Minibinder variants against holo-[acyl-carrier-protein] synthase

The target is holo-[acyl-carrier-protein] synthase from Leptospirillum.

Target sequence: MKKKLSSGSLLGIGTDIVSIKRIDDLICRFGERFLDKVFTREEVRESGGRPQYLAGRFAVKESVLKALGTGLQGGVRWKDIETLTLPNGMPYIRSQGRVQSLAESRGAGEFWVSLTHDREQAVAFVVLTGESD

Starting binder sequence: SNFAGMSPAAKFRTILREARIAAELMDEMRARALAEPVGPDSEAGRRKRESIETHDRLKRRVGHLGALALRLLAEDIRNAL

Here is the predicted structure of the unmutated complex.
């Protein structure tokens, strides 16, 4: 009998692109109502409310939902997916609420992310891996 | 999309497709930054170089994450045999 010492399994992958103008238009039209619906307080604070950084966080939320294979049904919320920045500038993802429950039930241990933007769009790439068996 | 329910071949194709899409979008953003007509020793020129270096670093991260995903999928297939 062979025991395997392994990292986690691959649980999902997702890429998404978000228009910065779309986010800016939603902020202009709905203000705090949009921000409170979609972003955590920490995401808004770190971004300074700037649409280019918020578009990035939104692209990550979309990419995580793709990686999990779920939409916003069943109690899933945008705020369940939070992207923050380490002191070295690297983005990292925290999950909470229903998204965290779904990820844990599938054995998820880690979200990996690459995130960038230009003047028009933000792009996120997410890999979801499980914990060791 | 429903990644967990895909066949192994579909999972491989999905990883490659998603990584390629991300890398191509980052290349397009890099190309637009590179095309900006700025003086080489100006402050704008410095920001342009930093932007290009950032895109290159993050594209390399897409490559590393794609490779991680492929390695983990290969391990999952091996463990299922």
């Amino acid at each position: 009998m062979k025991k395997k010492l392994s990292s986690g399994s691959l649980l999902g992958i997702g890429t998404d692109i978000v228009s910065i103008k779309r986010i800016d238009d939603l902020i202009c039209r709905f203000g705090e109502r949009f921000l409170d619906k979609v972003f955590t307080r920490e995401e808004v604070r770190e971004s300074g409310g700037r649409p280019q950084y918020l578009a990035g966080r939104f692209a990550v939320k979309e990419s995580v939902l793709k990686a999990l294979g779920t939409g916003l049904q069943g109690g899933v919320r945008w705020k369940d997916i939070e992207t923050l920045t380490l002191p070295n500038g690297m983005p990292y993802i925290r999950s909470q609420g229903r998204v965290q429950s779904l990820a844990e039930s599938r054995g998820a241990g880690e979200f990996w992310v690459s995130l960038t933007h230009d003047r028009e769009q933000a792009v996120a790439f997410v890999v979801l891996t499980g914990e060791s068996d | 999309s429903n990644f967990a329910g895909m066949s192994p071949a579909a999972k491989f194709r999905t990883i490659l497709r998603e990584a390629r899409i991300a890398a191509e979008l980052m290349d397009e953003m890099r190309a637009r930054a590179l095309a900006e007509p700025v003086g080489p020793d100006s402050e704008a020129g410095r920001r342009k170089r930093e932007s290009i270096e950032t895109h290159d670093r993050l594209k390399r991260r897409v490559g590393h994450l794609g490779a991680l995903a492929l390695r983990l999928l290969a391990e999952d297939i091996r463990n299922a045999l």

Every structure and effect described here is a computational prediction, not a measurement.

1. How does the binder's R61M variant bind the target compared with the template, meaning the best design so far, here the starting sequence? Result: It is predicted to bind about as the template does. The mutation replaces a charged side chain in the binder's second helix with a hydrophobic one. Neither version can be placed reliably on the target, so there are no contacts to compare. R61 stays.

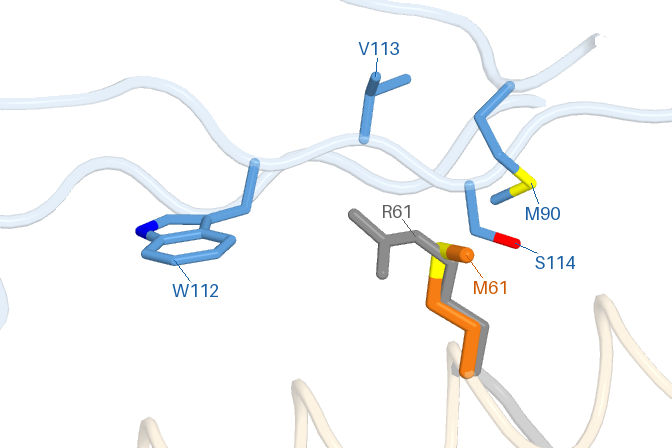
R61M is shown with target M90, W112, V113 and S114, with the old side chain in gray, the new one in orange and target residues in blue. The close-ups each come from a single predicted structure, whose polar contacts are dashed; only those that persist from model to model count as bonds in the text.

2. What happens to binding when the binder carries M29H? Result: Binding is predicted to deteriorate. A flexible, hydrophobic side chain in the first helix gives way to a polar ring. The binder's placement is uncertain both before and after, so contacts cannot explain the decline. The template keeps M29.

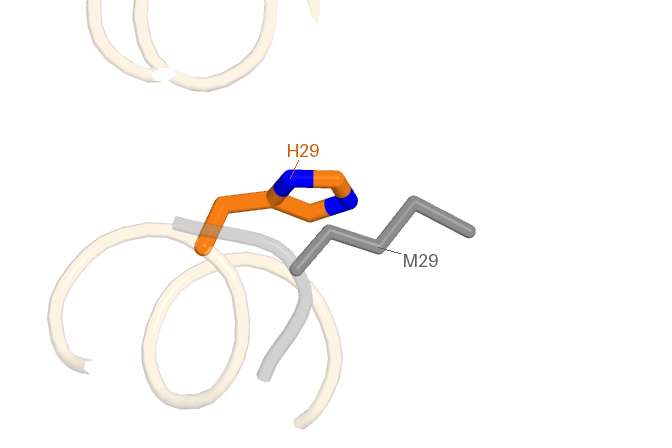
M29H is shown with the old binder laid onto the new pose and no target residue near enough to draw.

3. Suppose A4L and L68I are introduced together. What happens to binding? Result: Predicted binding increases greatly, and the binder now takes a well-defined position. L4, in the loop before the first helix, rests against target L11 and R106, while I68 in the second helix meets target L5. The longer side chain at position 4 may supply a hydrophobic anchor that alanine cannot, but this comparison does not separate the two mutations. The variant becomes the template.

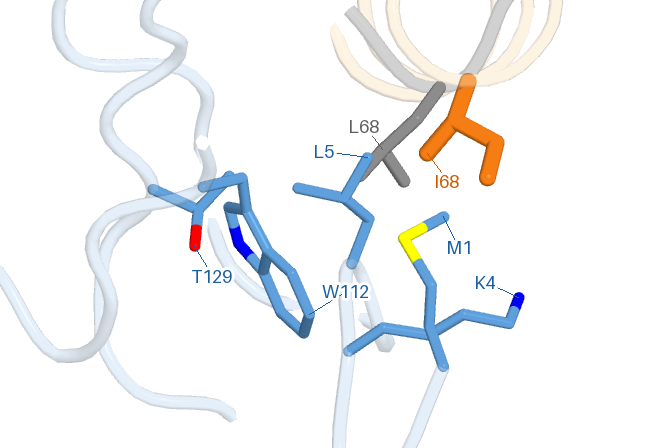
L68I is shown with target M1, K4, L5, W112 and T129.

4. How does the variant with I68V and L72A bind compared with the template? Result: It is predicted to bind more weakly. Both mutations shorten side chains in the second helix. V68 loses the contact that I68 makes with target L5. A72 settles against target L10, whereas L72 only grazes target residues 5 to 8 and T129. Reduced hydrophobic coverage is a plausible cause, though either mutation could be responsible. Neither is kept.

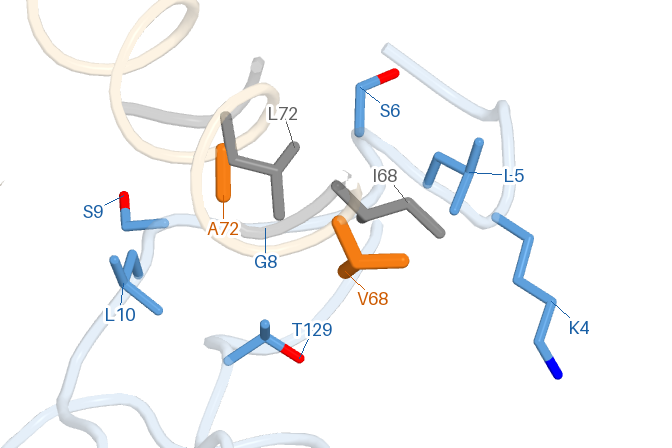
I68V and L72A appear with target residues including L5, G8, L10 and T129.

5. What happens to binding when the binder carries E75R? Result: Predicted binding deteriorates sharply, and the binder's placement becomes uncertain. E75, late in the second helix, has no lasting contact with the target, so no lost interaction accounts for this. Reversing the charge might disturb the electrostatics of the binder or the complex, but that is conjecture. E75 stays.

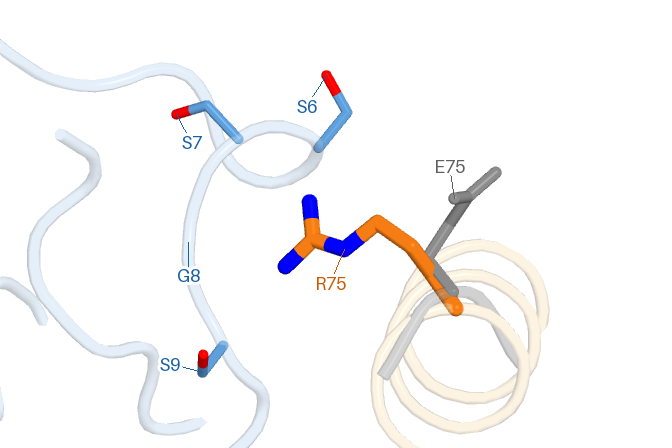
E75R is shown with target S6, S7, G8 and S9.

6. If L4F is introduced, what happens to binding? Result: Binding is expected to decrease greatly. In the template, this loop leucine lies against target L11 and R106; with phenylalanine, no dependable arrangement of the complex emerges. Both side chains are hydrophobic, which suggests that shape matters here and that a broad, rigid ring fits poorly where a branched chain sits well. L4 is retained.

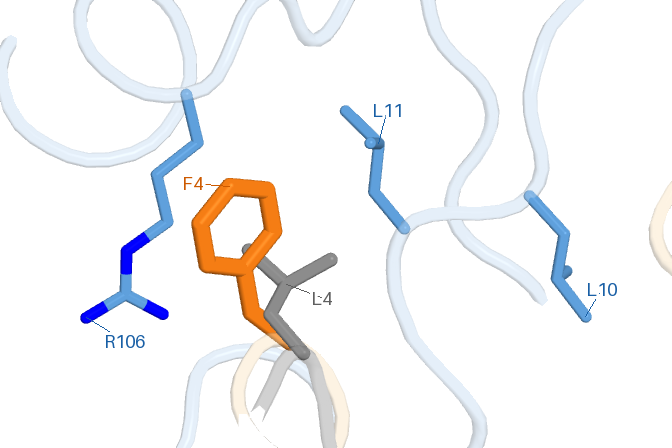
L4F is shown with target L10, L11 and R106.

7. How does the R61F variant bind compared with the template? Result: It is predicted to bind far more weakly, with no settled position on the target. R61 lies against target M90 and S114 and donates a hydrogen bond to the backbone of target V113. A phenylalanine side chain cannot make that bond, on which this particular template may depend. The neutral R61M result comes from a design with no defined interface to lose. R61 stays.

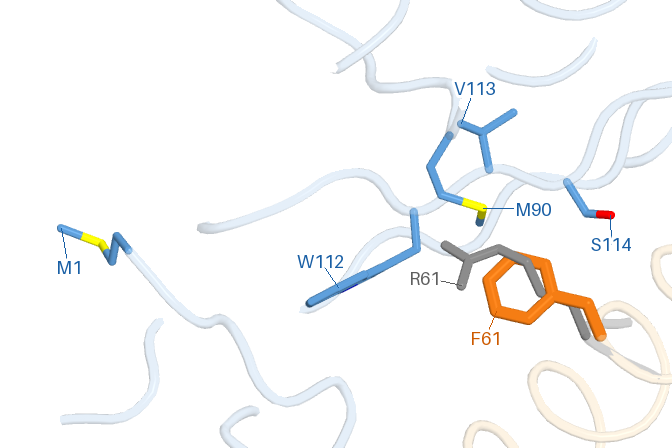
R61F appears with target M1, M90, W112, V113 and S114.

8. What happens to binding when the binder carries I21N? Result: Binding is predicted to deteriorate. I21, in the first helix, only brushes target T15, and N21 holds no consistent contact. Elsewhere, binder L72 gains a contact with target G8, which does not make up the difference. Asparagine is more polar and generally less favorable in a helix, and either property could contribute. I21 is retained.

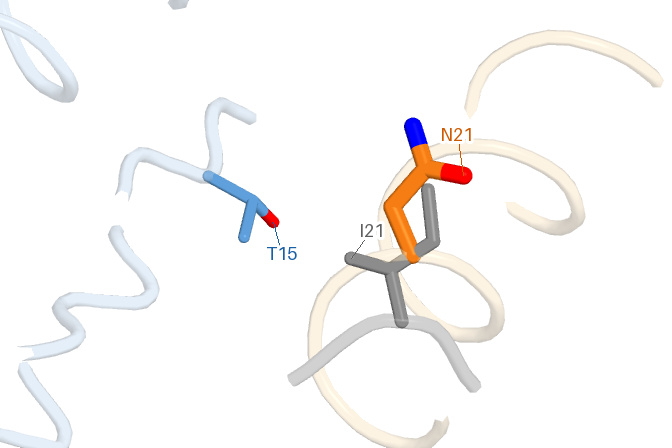
I21N is shown with target T15.

9. Suppose L25T is introduced. What happens to binding? Result: Predicted binding increases greatly. This first-helix position sits against target I17 and V123 with either side chain, and the new contacts appear elsewhere: binder E18 meets target T15, binder R32 meets target E120, and binder H55 forms a hydrogen bond with target T116. The smaller threonine may let both helices seat more closely against the target's strands while preserving the local packing. This variant becomes the template.

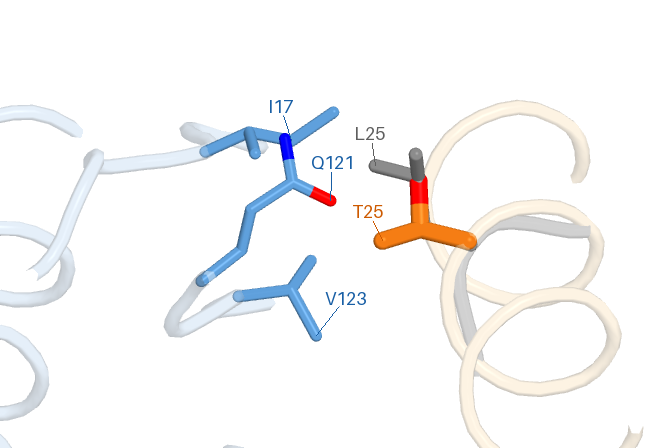
L25T is shown with target I17, Q121 and V123.

10. How does the I68L variant bind compared with the template? Result: It is predicted to bind about equally well. Restoring the starting leucine exchanges packing against target L5 for glancing contact with target W112 and T129, while binder L72 picks up target L10. This tolerance hints that A4L matters more than L68I in variant 3, although the template has since acquired T25. I68 stays.

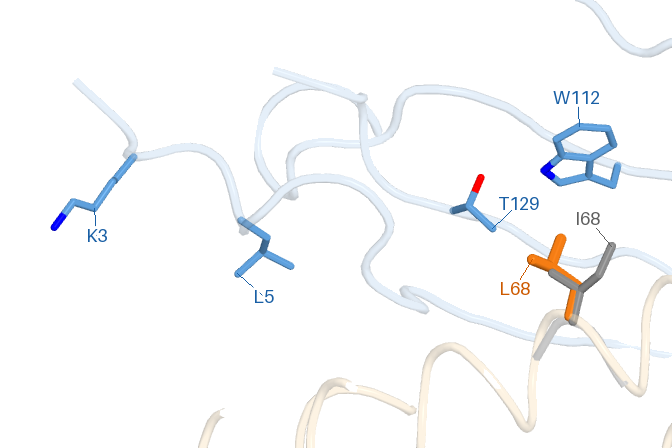
I68L appears with target K3, L5, W112 and T129.

11. What happens to binding when the binder carries F3V and A22Q? Result: Predicted binding deteriorates sharply, and the complex loses its defined arrangement. In the template, loop residue F3 spreads across target L10, L11, G12 and I13, and A22 in the first helix sits against target F125. Valine may cover too little of that strand, and glutamine may crowd the target's ring, but their effects cannot be told apart. Neither is kept.

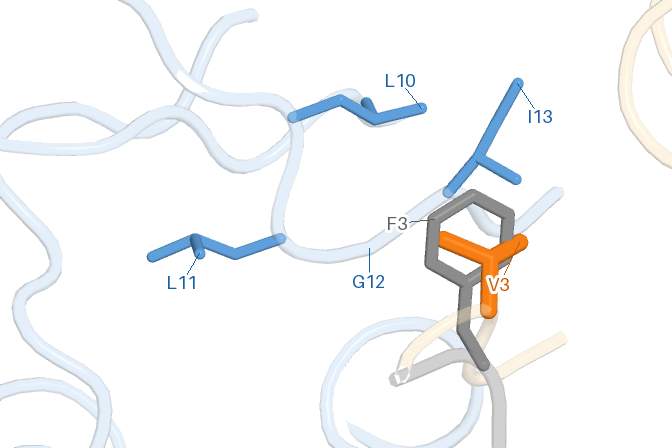
F3V is shown with target L10, L11, G12 and I13.

12. If F3S and N79L are introduced, what happens to binding? Result: Binding is expected to decrease greatly. S3 keeps none of the phenylalanine's contacts with target residues 10 to 13, and the neighboring binder L4 loses target L11 and R106. Position 79, near the end of the second helix, has no stable contact in either form. Release of the binder's loop therefore seems the likelier cause, though N79L is not tested alone. The template is unchanged.

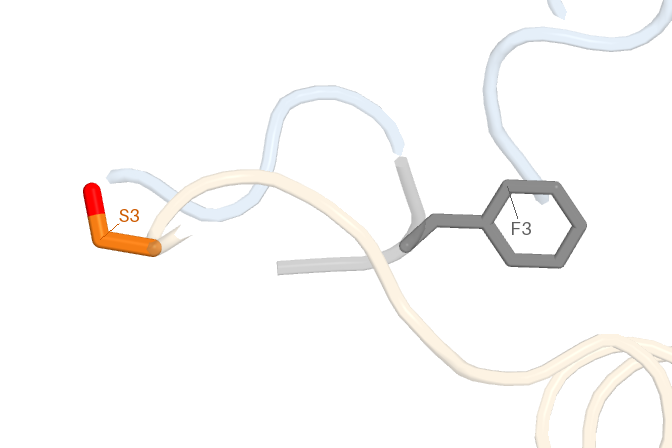
F3S is shown with the old binder laid onto the new pose and no target residue within drawing range.

13. How does the L65M variant bind compared with the template? Result: It is predicted to bind much as the template does. L65, in the second helix, lies against target W112 and F125. Methionine keeps both and also reaches target L5, V113 and V127. The wider reach brings no clear benefit, perhaps because leucine already covers the aromatic residues adequately, or because ordering a more flexible chain has a cost. L65 stays.

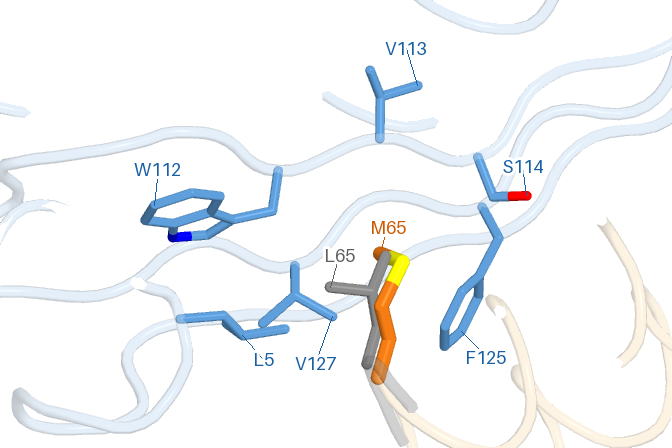
L65M appears with target residues including L5, W112, V113, F125 and V127.

14. What happens to binding when the binder carries R32K? Result: Binding is predicted to stay level. R32, in the first helix, forms salt bridges with D118 and E120 in a target loop. Lysine preserves both, while giving up the packing against target E120 and a hydrogen bond to target Q121. Positive charge thus appears to matter more than arginine's particular shape. The template keeps R32.

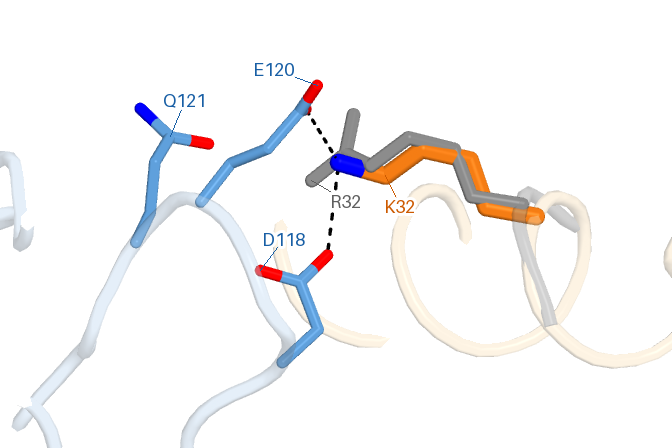
R32K is shown with target D118, E120 and Q121.

15. Suppose T25M and L72N are introduced. What happens to binding? Result: Predicted binding decreases greatly, and the binder can no longer be placed reliably. In the template, T25 meets target I17 and V123, and L72 meets target G8. A long side chain at 25 may undo the closer fit inferred for L25T, while asparagine removes hydrophobic surface at 72. Either or both could be at fault, and neither is carried forward.

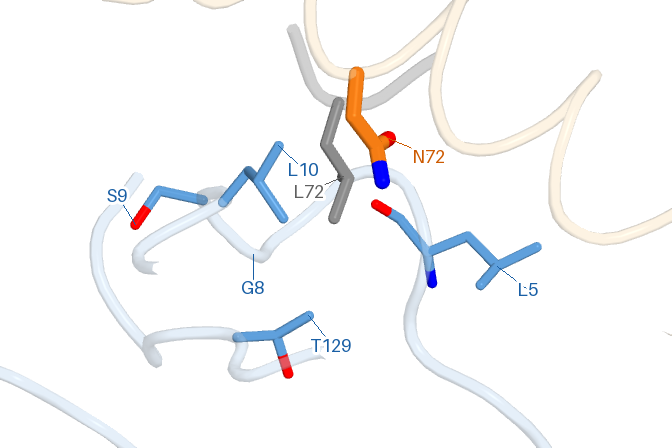
L72N is shown with target L5, G8, S9, L10 and T129, with the variant laid onto the earlier design's pose.

16. How does the M29V variant bind compared with the template? Result: It is predicted to bind far more weakly. M29 reaches target H117, D118, Q121, A122 and V123, spanning two strands and the loop between them. Valine retains only H117 and D118, and a new contact between binder R61 and target M90 does not compensate. The site seems to need a long, flexible hydrophobic chain, which also fits the decline with M29H. M29 stays.

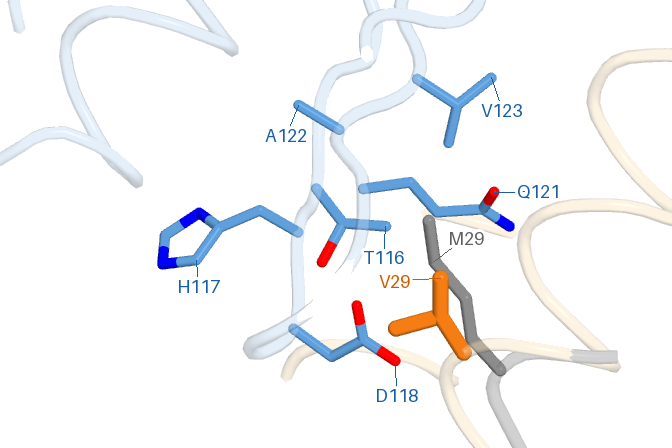
M29V appears with target T116, H117, D118, Q121, A122 and V123.

17. What happens to binding when the binder carries L58E? Result: Binding is predicted to improve. L58, in the second helix, touches target T116 and hydrogen-bonds through its backbone to target S114. Glutamate keeps these interactions, lies against target L115, and adds hydrogen bonds to target S114 and the L115 backbone. Binder R61 meanwhile loses its bond to the target V113 backbone. A carboxylate probably suits the polar groups along this strand better than leucine does. This variant becomes the template.

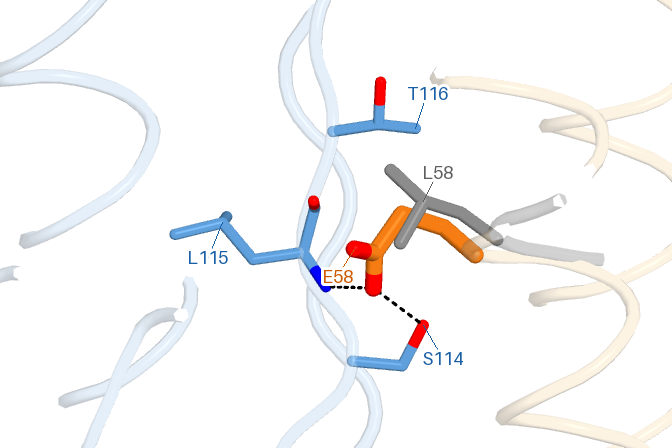
L58E is shown with target S114, L115 and T116.

18. If R61F is introduced into this template, what happens to binding? Result: Predicted binding stays about the same. R61 now simply rests against target S114. Phenylalanine keeps that contact and adds target V113, while binder L65 gains target L5 and V127. The contrast with variant 7 suggests that arginine is dispensable once E58 supplies hydrogen bonds to this strand, although the two templates also differ at position 25. R61 is retained.

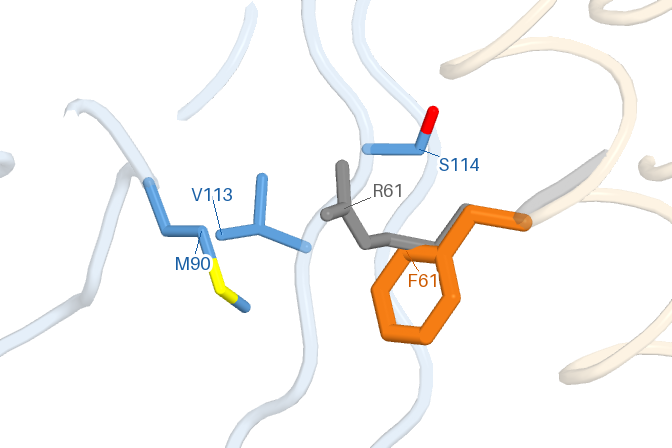
R61F is shown with target M90, V113 and S114.

19. How does the variant with S1P and D76L bind compared with the template? Result: It is predicted to bind about as well. S1, at the binder's tip, only skims target K66 and G69, and D76 in the second helix only skims target S9 and L10. Neither replacement makes a lasting contact, so both positions appear peripheral. Neither mutation is kept.

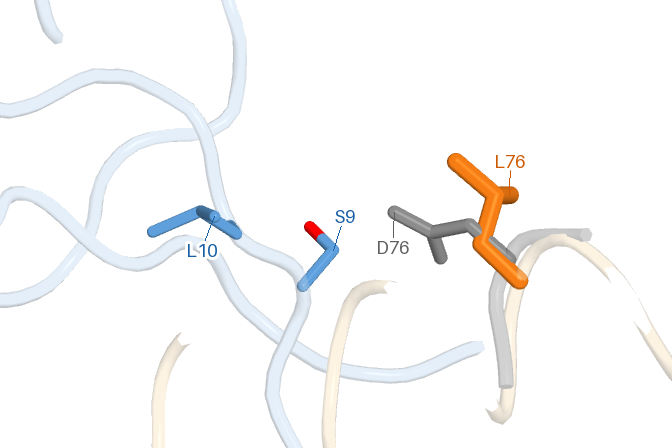
D76L is shown with target S9 and L10.

The best design overall is variant 17, which carries A4L, L25T, L58E and L68I. It is predicted to bind far better than the starting design, with a confidently modelled interface.

Final binder sequence: SNFLGMSPAAKFRTILREARIAAETMDEMRARALAEPVGPDSEAGRRKRESIETHDREKRRVGHLGAIALRLLAEDIRNAL

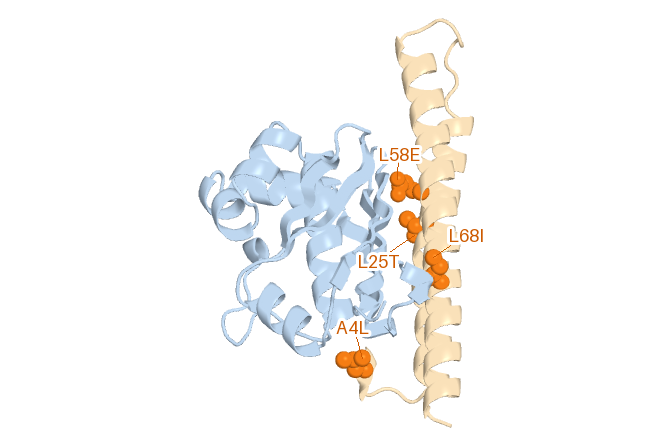
The whole final complex is shown with the target in pale blue, the binder in pale orange and the side chains that differ from the start as orange spheres.

Against this target, the predictions favor a binder that covers hydrophobic strand surfaces with closely fitting side chains. In the binder's opening loop, that means aromatic F3 across target residues 10 to 13 and aliphatic L4 against target L11 and R106. In the first helix, they favor compact T25 against target I17 and V123, and long M29 reaching toward target A122 and V123. Small A22 faces target F125, and either arginine or lysine at 32 pairs with target D118.

In the second helix, the predictions favor glutamate at 58, hydrogen-bonded to target S114 and L115, alongside the bond from binder H55 to target T116. Leucine or methionine at 65 covers target W112 and F125, and isoleucine or leucine serves at 68. Position 61 accepts phenylalanine in the template with T25 and E58, but not in the earlier one with leucine at both.

The single mutations that the predictions argue against are phenylalanine at 4, asparagine at 21, valine or histidine at 29, and arginine at 75. With less certainty, because the mutations come in pairs, they also disfavor shrinking binder residues 3, 68 or 72 and enlarging 22 or 25.